Mutating a nanobody against an Mrr-like N-terminal domain

The target is a bacterial restriction system protein, annotated as containing an Mrr-like N-terminal domain.

Target sequence: MNSKPNRITESKIGIAALRIMASRPSGEATVHRIKKEMPNYVNLTSEDREQSETRPNEEMWEQQVRNLKSHAATEGNIFCEGFADTPRKGVYKITTAGRSHLRGMGY

Starting nanobody, numbered sequentially along the chain: QVQLVESGGGLVQAGDSLRLSCAASGRTFSINVMGWFRQAPGKERERVASIDLREGLTDYADSVKGRFTISRDNAKRTLYLQMNTLKPEDTAVYYCAAWAGLGRIYWGQGTQVTVSS

Structure prediction before any mutation:
Amino acid sequence: MNSKPNRITESKIGIAALRIMASRPSGEATVHRIKKEMPNYVNLTSEDREQSETRPNEEMWEQQVRNLKSHAATEGNIFCEGFADTPRKGVYKITTAGRSHLRGMGY
Amino acid sequence: QVQLVESGGGLVQAGDSLRLSCAASGRTFSINVMGWFRQAPGKERERVASIDLREGLTDYADSVKGRFTISRDNAKRTLYLQMNTLKPEDTAVYYCAAWAGLGRIYWGQGTQVTVSS
């Protein structure tokens, strides 16, 4: 079901999340920080800012940030491809493969 | 255009060690990172360890830190995984992976590691 053609893709959310992680000296970023910084890395549309399907106090793009982890079995997902890990609850950490991938994209 | 062939798997007892090897052949000049994943029956594939081929930096999953060591032999284009103090929960098919530019990942066929109590 395709509801909104102007929504940011999970792939773009994933790349931005890796960039946020890489900006941290440790390579780690909390999910909270990733959400806070995300608007600085991507263009969010009015469709992206509609109410989350699963939480009344979130926007759809925030749901997509949470979905990065819940979709970790999906080909192309940053966790599936080995670009990031979850070292503990609520924390994402970029791997050496993730850093190499960003470098290849020009970041 | 890159082939990866794993070897060194087998049946061992808890506490034993094994060393896995992954031979890379073909057009390997584009490979920037190599590593190991594993998949146990009924579970999702998970990253075990990886190494940046340019800088030598390594990463490990928390579940294997201190027990497993990833390394490489540049002359032979071979990746190793030294697995010490094996546990039954390490039982899985282990896959070699190579990350090339533009997001391409090459996979080996896998080698079975079985750790009995």
């Amino acid at each position: 079901m395709n509801s909104k053609p102007n929504r940011i893709t999970e792939s773009k959310i994933g790349i931005a999340a890796l960039r946020i992680m890489a900006s941290r000296p440790s390579g780690e970023a909390t999910v909270h920080r990733i959400k806070k910084e995300m608007p600085n890395y991507v263009n969010l549309t009015s469709e992206d800012r509609e109410q989350s399907e699963t939480r009344p106090n979130e926007e759809m793009w925030e749901q997509q940030v949470r979905n990065l982890k819940s979709h970790a079995a999906t080909e192309g997902n940053i966790f599936c491809e080995g670009f990031a890990d979850t070292p503990r609850k609520g924390v994402y950490k970029i791997t050496t493969a993730g850093r190499s991938h960003l470098r290849g994209m020009g970041y | 255009q890159v082939q990866l062939v794993e070897s060194g798997g087998g049946l061992v007892q808890a506490g034993d060690s094994l060393r896995l090897s992954c031979a890379a052949s073909g057009r390997t000049f584009s490979i920037n990172v190599m590593g190991w994943f594993r998949q146990a029956p009924g579970k999702e594939r998970e990253r075990v360890a990886s190494i940046d081929l340019r800088e030598g930096l390594t990463d490990y999953a928390d579940s294997v830190k201190g027990r497993f060591t990833i390394s490489r032999d540049n002359a032979k284009r071979t990746l190793y995984l030294q697995m010490n103090t094996l546990k039954p929960e390490d039982t899985a098919v282990y896959y070699c992976a190579a990350w090339a530019g533009l997001g391409r990942i090459y996979w080996g066929q896998g080698t079975q590691v079985t750790v009995s109590s």

All structures and binding outcomes here are computed predictions, not measurements.

Trial 1. F29->S + W99->Y increases predicted affinity. Binder position 29, in CDR1, has no steady target contact with either side chain. In CDR3, Y99 does what the tryptophan did, hydrogen bonding to the backbone of target E81 and resting against F83 and A97. Both residues combine an aromatic face with a hydrogen bond donor, which may make them interchangeable here. The contacts do not explain the gain. This variant becomes the parent sequence.

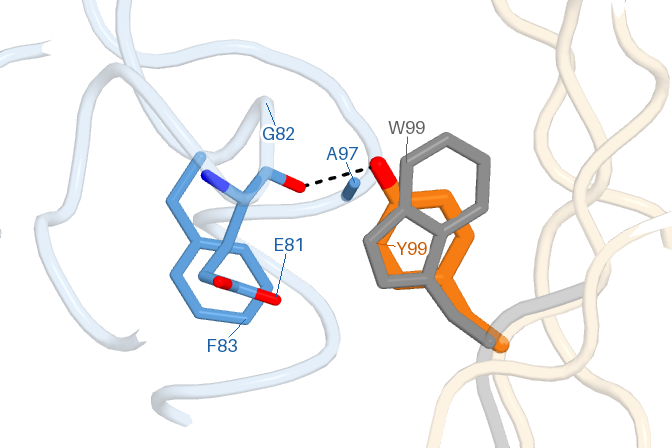
W99->Y beside target E81, G82, F83 and A97, with the old side chain gray, the new one orange and target residues blue. These views use one predicted model apiece and draw its polar contacts as dashes; the discussion ignores those that don't recur across predictions.

Trial 2. S50->M + I105->L ranks about the same as the parent sequence. The small serine in CDR2 only grazes target T96, whereas methionine lies along T95, T96 and A97. In CDR3, leucine touches target E81 as isoleucine did. Binder E44 and E55 gain salt bridges to target K69 and R103, while binder R47 loses contact with G82. The interface is rearranged for no net benefit, and neither mutation is kept.

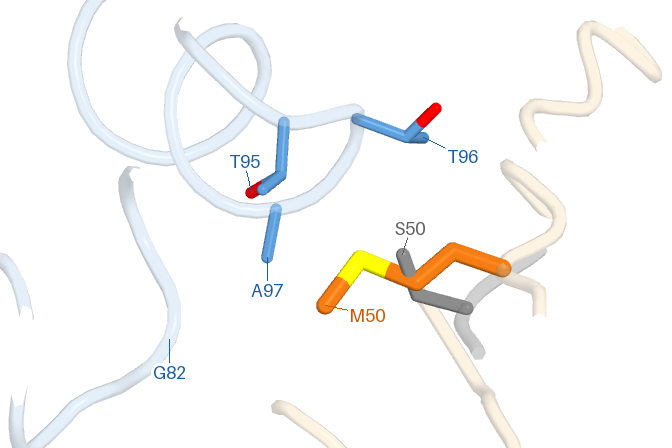
S50->M with target G82, T95, T96 and A97.

Trial 3. Y99->M + I105->L ranks far worse. The complex cannot be modelled with confidence, so there are no new contacts to compare. Methionine lacks both the ring that tyrosine lays against target F83 and A97 and a side-chain donor for the E81 backbone. Since L105 allowed a bound model in trial 2, position 99 is the likelier cause.

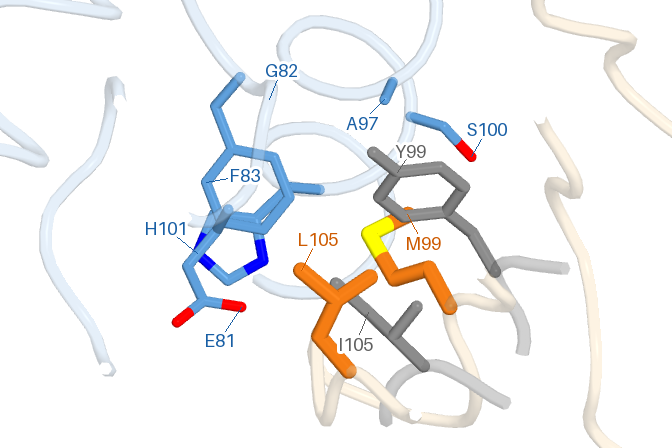
Y99->M + I105->L with target E81, G82, F83, A97, S100 and H101.

Trial 4. I105->L alone is expected to hurt. Leucine still leans on target E81, and the only loss is elsewhere, between binder D62 and target P87. Moving a branch along a hydrophobic side chain may shift the fit, though the contacts offer no clear reason. The complex does hold together, which points further to Y99->M as the main problem in trial 3.

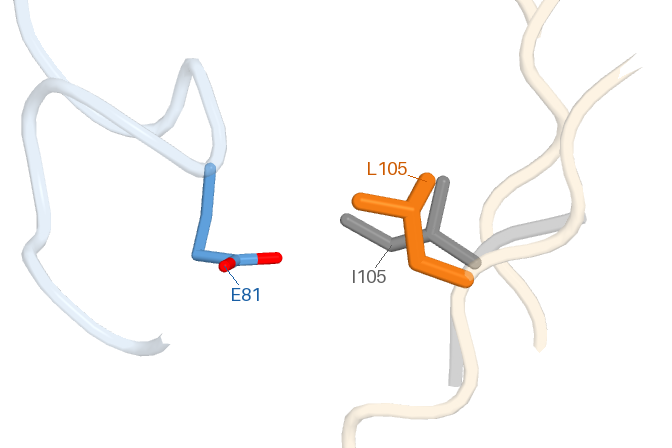
I105->L next to target E81.

Trial 5. For T58->S + Y99->R, the predicted effect is strongly negative. No reliable binding mode emerges. Binder T58, in CDR2, only brushes target T96, so Y99 has much more to lose. Arginine can donate hydrogen bonds, but a flexible, charged side chain probably makes a poor substitute for a ring against target F83 and A97. The parent sequence stays.

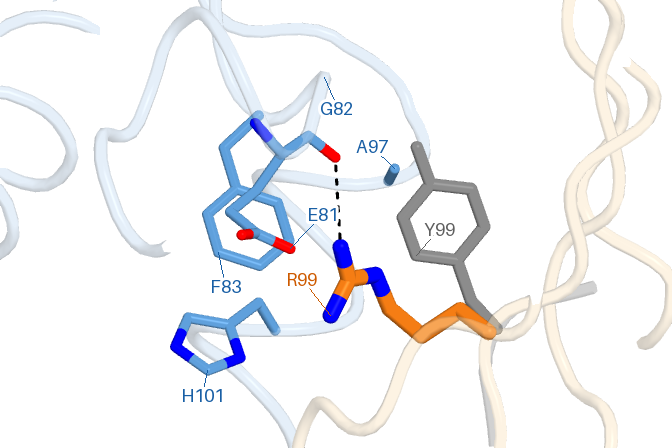
Y99->R with target E81, G82, F83, A97 and H101.

Trial 6. Y99->W leaves predicted affinity essentially unchanged and is not adopted. Tryptophan makes the same hydrogen bond to the target E81 backbone and covers F83 and A97 as tyrosine does. This variant differs from the starting nanobody only by F29->S, so the gain in trial 1 seems to come from position 29, although that residue has no steady contact with the target.

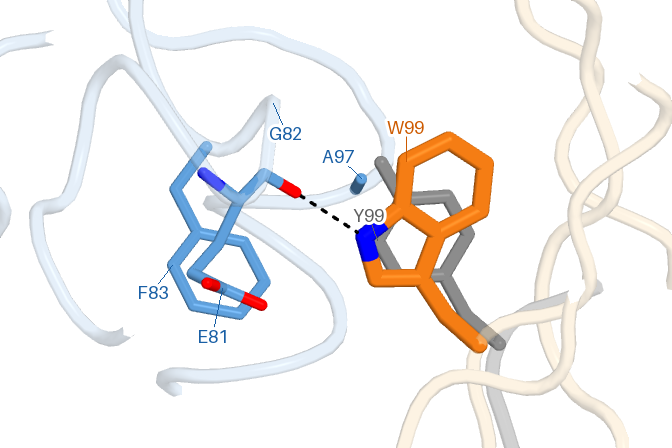
Y99->W with target E81, G82, F83 and A97.

Trial 7. S50->M on its own is level with the parent sequence by the score. Methionine again spreads over target T95, T96 and A97, where the threonine and alanine methyl groups suit a nonpolar chain. Binder V33 picks up T96, and binder R45 hydrogen bonds to the backbone of target C80. However, binder E44 and R47 lose their contacts with target A73 and G82. Gains and losses may cancel, and S50 stays for now.

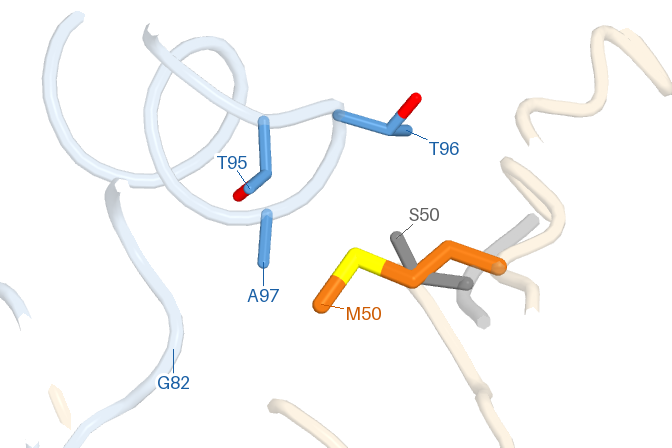
S50->M with target G82, T95, T96 and A97.

Trial 8. I51->L makes no appreciable difference to the ranking. Either side chain at this CDR2 position has only a glancing contact with target T96. Swapping one hydrophobic isomer for another at such a marginal site gives the target little new to recognize, and the parent sequence keeps I51.

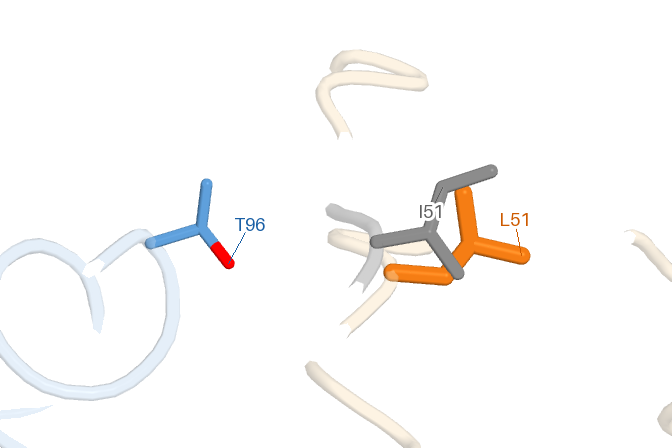
I51->L near target T96.

Trial 9. S29->D + S50->M + Y99->W is superior by the score. Binder D29, like the serine, stays clear of the interface. M50 covers target T95, T96 and A97, binder V33 gains T96, and W99 preserves the contacts with the E81 backbone, F83 and A97. Binder framework residues F37, E44 and R47 lose their packing against target G82 or A73. S50->M and Y99->W were each neutral alone, so the benefit could come from D29 or from the combination. All three go into the new parent sequence.

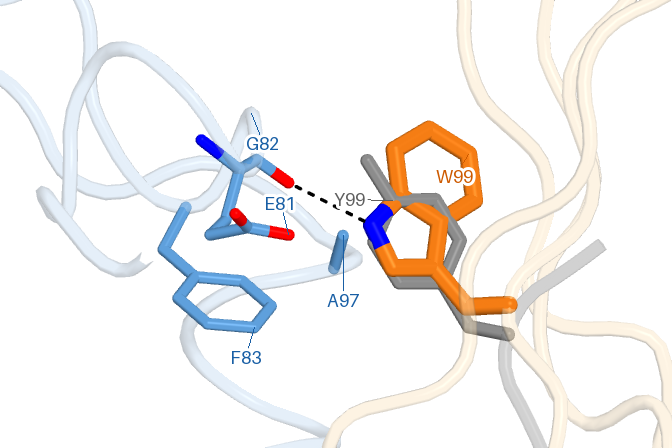
Y99->W with target E81, G82, F83 and A97.

Trial 10. With M50->S + L102->S, predicted affinity decreases sharply. Serine at 50 hardly reaches target T96 and A97, and binder V33 loses T96. In CDR3, position 102 gives up a faint contact with target H101. Binder D59 settles against T95 and T96, evidently without compensating. Losing nonpolar surface is a plausible explanation, but S50 and M50 ranked alike earlier, so the drop cannot be assigned to position 50 alone.

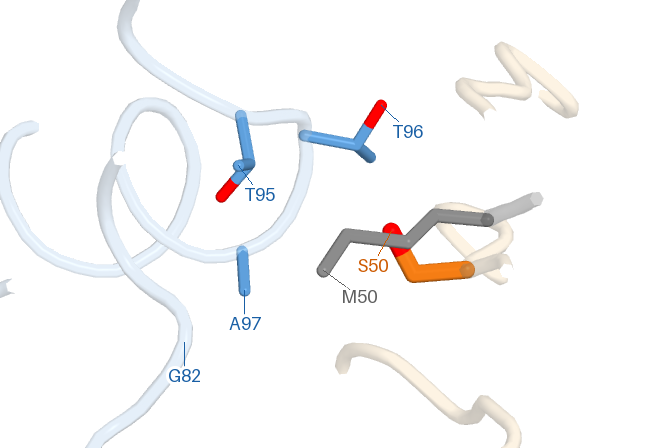
M50->S with target G82, T95, T96 and A97.

Trial 11. D59->E + W99->H is greatly inferior by the score. The prediction finds no dependable placement for the nanobody. In the parent sequence, D59 of CDR2 hydrogen bonds to target T96, including its backbone, and glutamate moves that carboxylate one carbon farther out. Histidine keeps a ring and a donor at 99, but is smaller and more polar than tryptophan and may cover target F83 and A97 poorly. Either change could contribute.

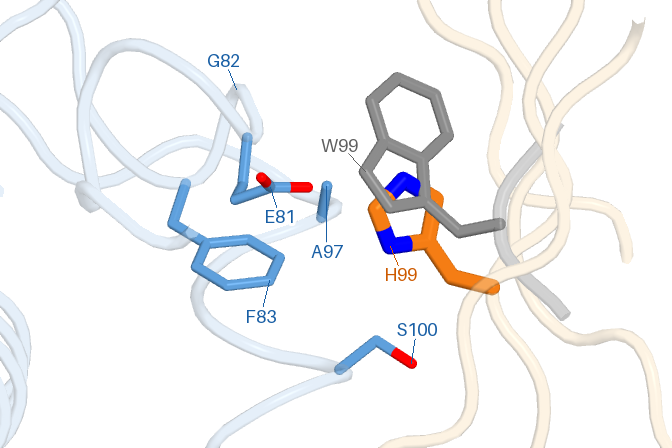
W99->H with target E81, G82, F83, A97 and S100.

Trial 12. D52->N + W99->Q + I105->P is expected to hurt badly. The bound arrangement becomes too uncertain to read. Asparagine removes the charge that binder D52 uses in a salt bridge with target R103, glutamine removes the ring at 99, and proline constrains the CDR3 backbone near target E81. Each is a plausible liability, and this trial cannot separate them.

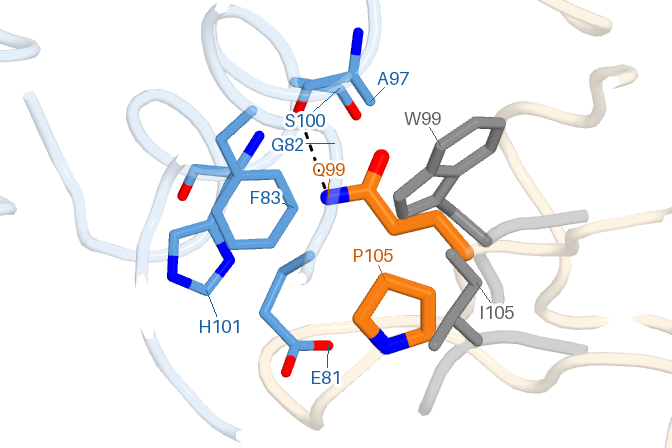
W99->Q + I105->P with target E81, G82, F83, A97, S100 and H101.

Trial 13. V33->Y + M50->S + W99->F ranks much worse. The modelled nanobody binds in a different orientation, with Y33 hydrogen bonding to target R24, F99 against R24 and P25, and both Y33 and S50 touching P25. Phenylalanine has no side-chain donor for the target E81 backbone, and tyrosine may be too bulky where valine sat against T96 and A97. The new contacts do not make up for leaving the original site.

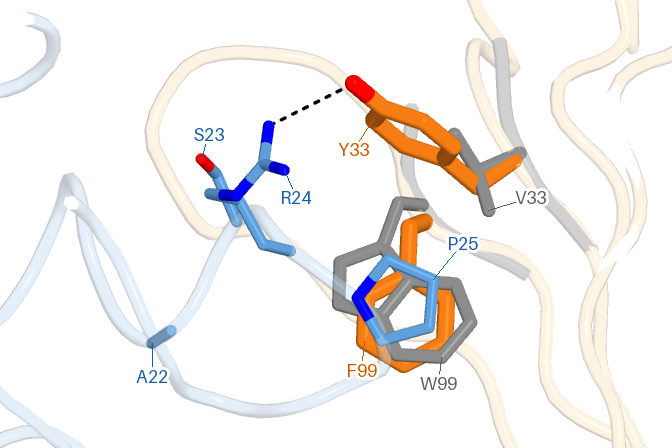
W99->F + V33->Y with target A22, S23, R24 and P25, the parent binder overlaid on the variant's pose.

Trial 14. For I105->L, the predicted effect is positive. In the current parent sequence, isoleucine only skims target E81, while leucine makes fuller contact, presumably with the nonpolar stem of the glutamate. The same mutation ranked worse in trial 4, where isoleucine already sat against E81 and positions 29, 50 and 99 were different. Its value therefore appears to depend on the surrounding sequence. L105 is carried forward.

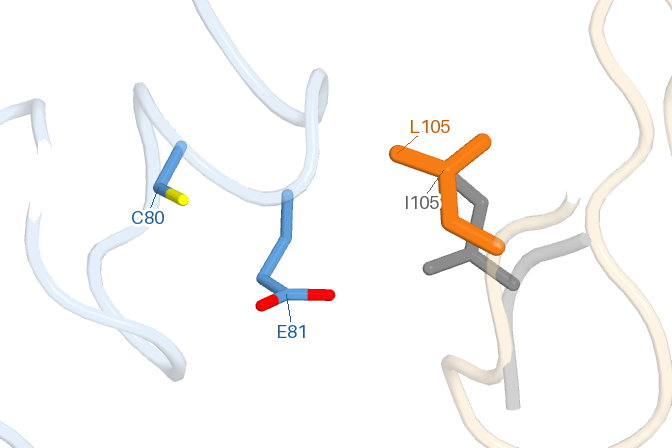
I105->L with target C80 and E81.

Trial 15. I51->Y is expected to neither help nor hurt. Tyrosine loses the marginal contact that isoleucine had with target T96, and binder V33 also slips off T96. Together with trial 8, this suggests that position 51 contributes little to recognition and tolerates a larger side chain. The parent sequence is unchanged.

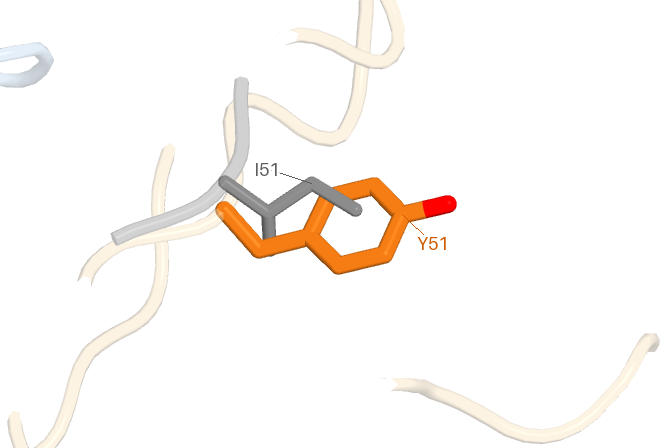
I51->Y, with no target residue close enough to be drawn.

Trial 16. Predicted affinity decreases steeply with V33->R + L105->Y. No trustworthy complex is obtained. Binder V33, in CDR1, normally fits against T96 and A97 on a target helix, and arginine brings much more length and a charge to that compact patch. Tyrosine also adds bulk where leucine meets target E81. Crowding at either position is a reasonable guess.

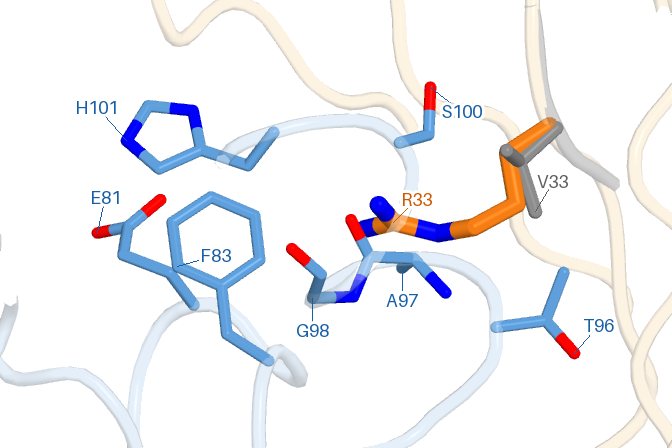
V33->R with target E81, F83, T96, A97, G98, S100 and H101, the variant laid onto the parent's pose.

Trial 17. M50->K + E55->D + L105->F ranks far below the parent sequence. The model cannot settle on a credible complex. Lysine would put a charge where methionine covers target T95, T96 and A97. Aspartate shortens the CDR2 side chain that forms a salt bridge with target R103, and phenylalanine enlarges the residue beside E81. Burying the lysine could be costly, but none of these changes is tested alone.

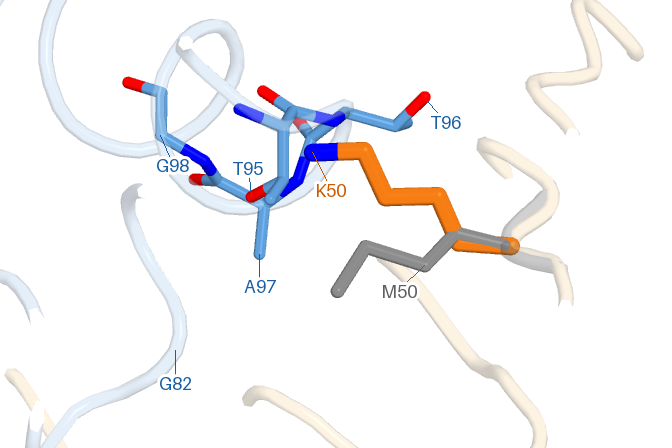
M50->K with target G82, T95, T96, A97 and G98, the variant laid onto the parent's pose.

Trial 18. The predicted effect of D52->E + D59->E + L102->I is heavily negative. Binder E59 retains the hydrogen bonds to target T96, and I102 gains packing against F83 and H101. E52, however, loses the salt bridge to target R103 and merely grazes T96. That is the most visible loss, and it suggests that the charge needs the right reach, though the other mutations may share the blame. Since E59 allows a bound model here, W99->H looks the likelier cause of the lost complex in trial 11.

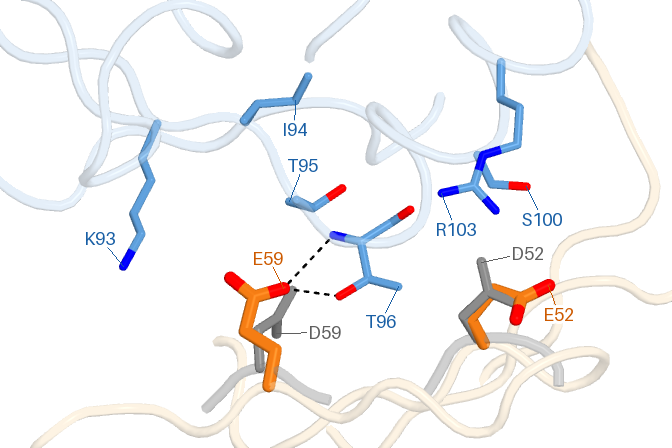
D59->E + D52->E with target K93, I94, T95, T96, S100 and R103.

Trial 19. V33->H + E55->W + W99->K is inferior by a wide margin. The nanobody has no convincing placement on the target. Histidine puts a larger, polar ring against target T96 and A97, tryptophan at 55 cannot form the salt bridge with R103, and lysine replaces the aromatic ring beside G82 and A97. The result fits the other variants lacking W or Y at 99, but several contacts are disturbed at once.

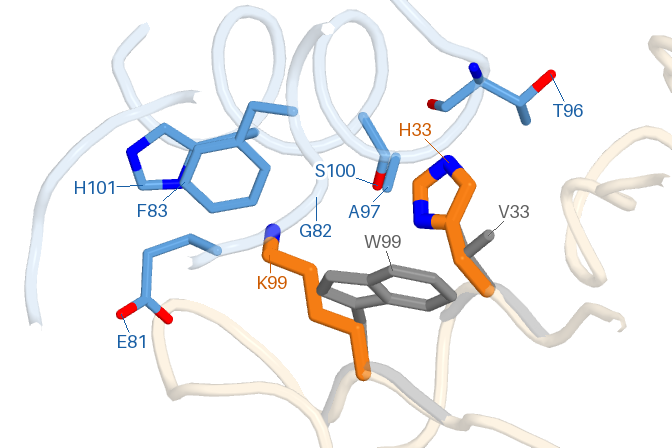
W99->K + V33->H with target E81, G82, F83, T96, A97, S100 and H101, the variant laid onto the parent's pose.

The best design overall comes from trial 14 and differs from the start by F29->D + S50->M + I105->L. It ranks far better than the starting nanobody, and its interface is predicted with confidence.

Final sequence: QVQLVESGGGLVQAGDSLRLSCAASGRTDSINVMGWFRQAPGKERERVAMIDLREGLTDYADSVKGRFTISRDNAKRTLYLQMNTLKPEDTAVYYCAAWAGLGRLYWGQGTQVTVSS

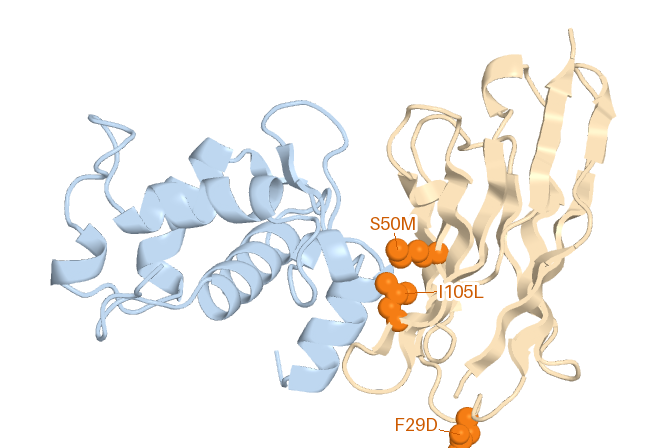
The whole final complex, with the target pale blue, the binder pale orange and side chains that differ from the start as orange spheres.

Against this target, the predictions favor a large aromatic residue with a hydrogen bond donor at binder position 99. W or Y can bond to the target E81 backbone while covering A97 and the G82 to F83 loop. Every variant with another residue there ranks far worse, although each also carries other mutations.

The target patch at T95, T96 and A97 is well served by a compact V33 and an uncharged residue at 50, methionine in the best design, with D59 hydrogen bonding to T96. Around it, binder D52 and E55 pair with target R103, and framework residues E44 and R47 pair with target K69 and D85. Leucine at 105 is favored against E81, but only shows a benefit alongside D29, M50 and W99. Position 51 is tolerant, and the better designs have a small polar or acidic residue at 29, for reasons the contacts do not reveal.

The changes to avoid, all judged from combined mutations, are losing the ring or donor at 99, adding bulk or charge at 33, putting lysine at 50, using aromatics or proline at 105, trimming M50 and L102 together, and altering the length or charge of the acids that face target R103.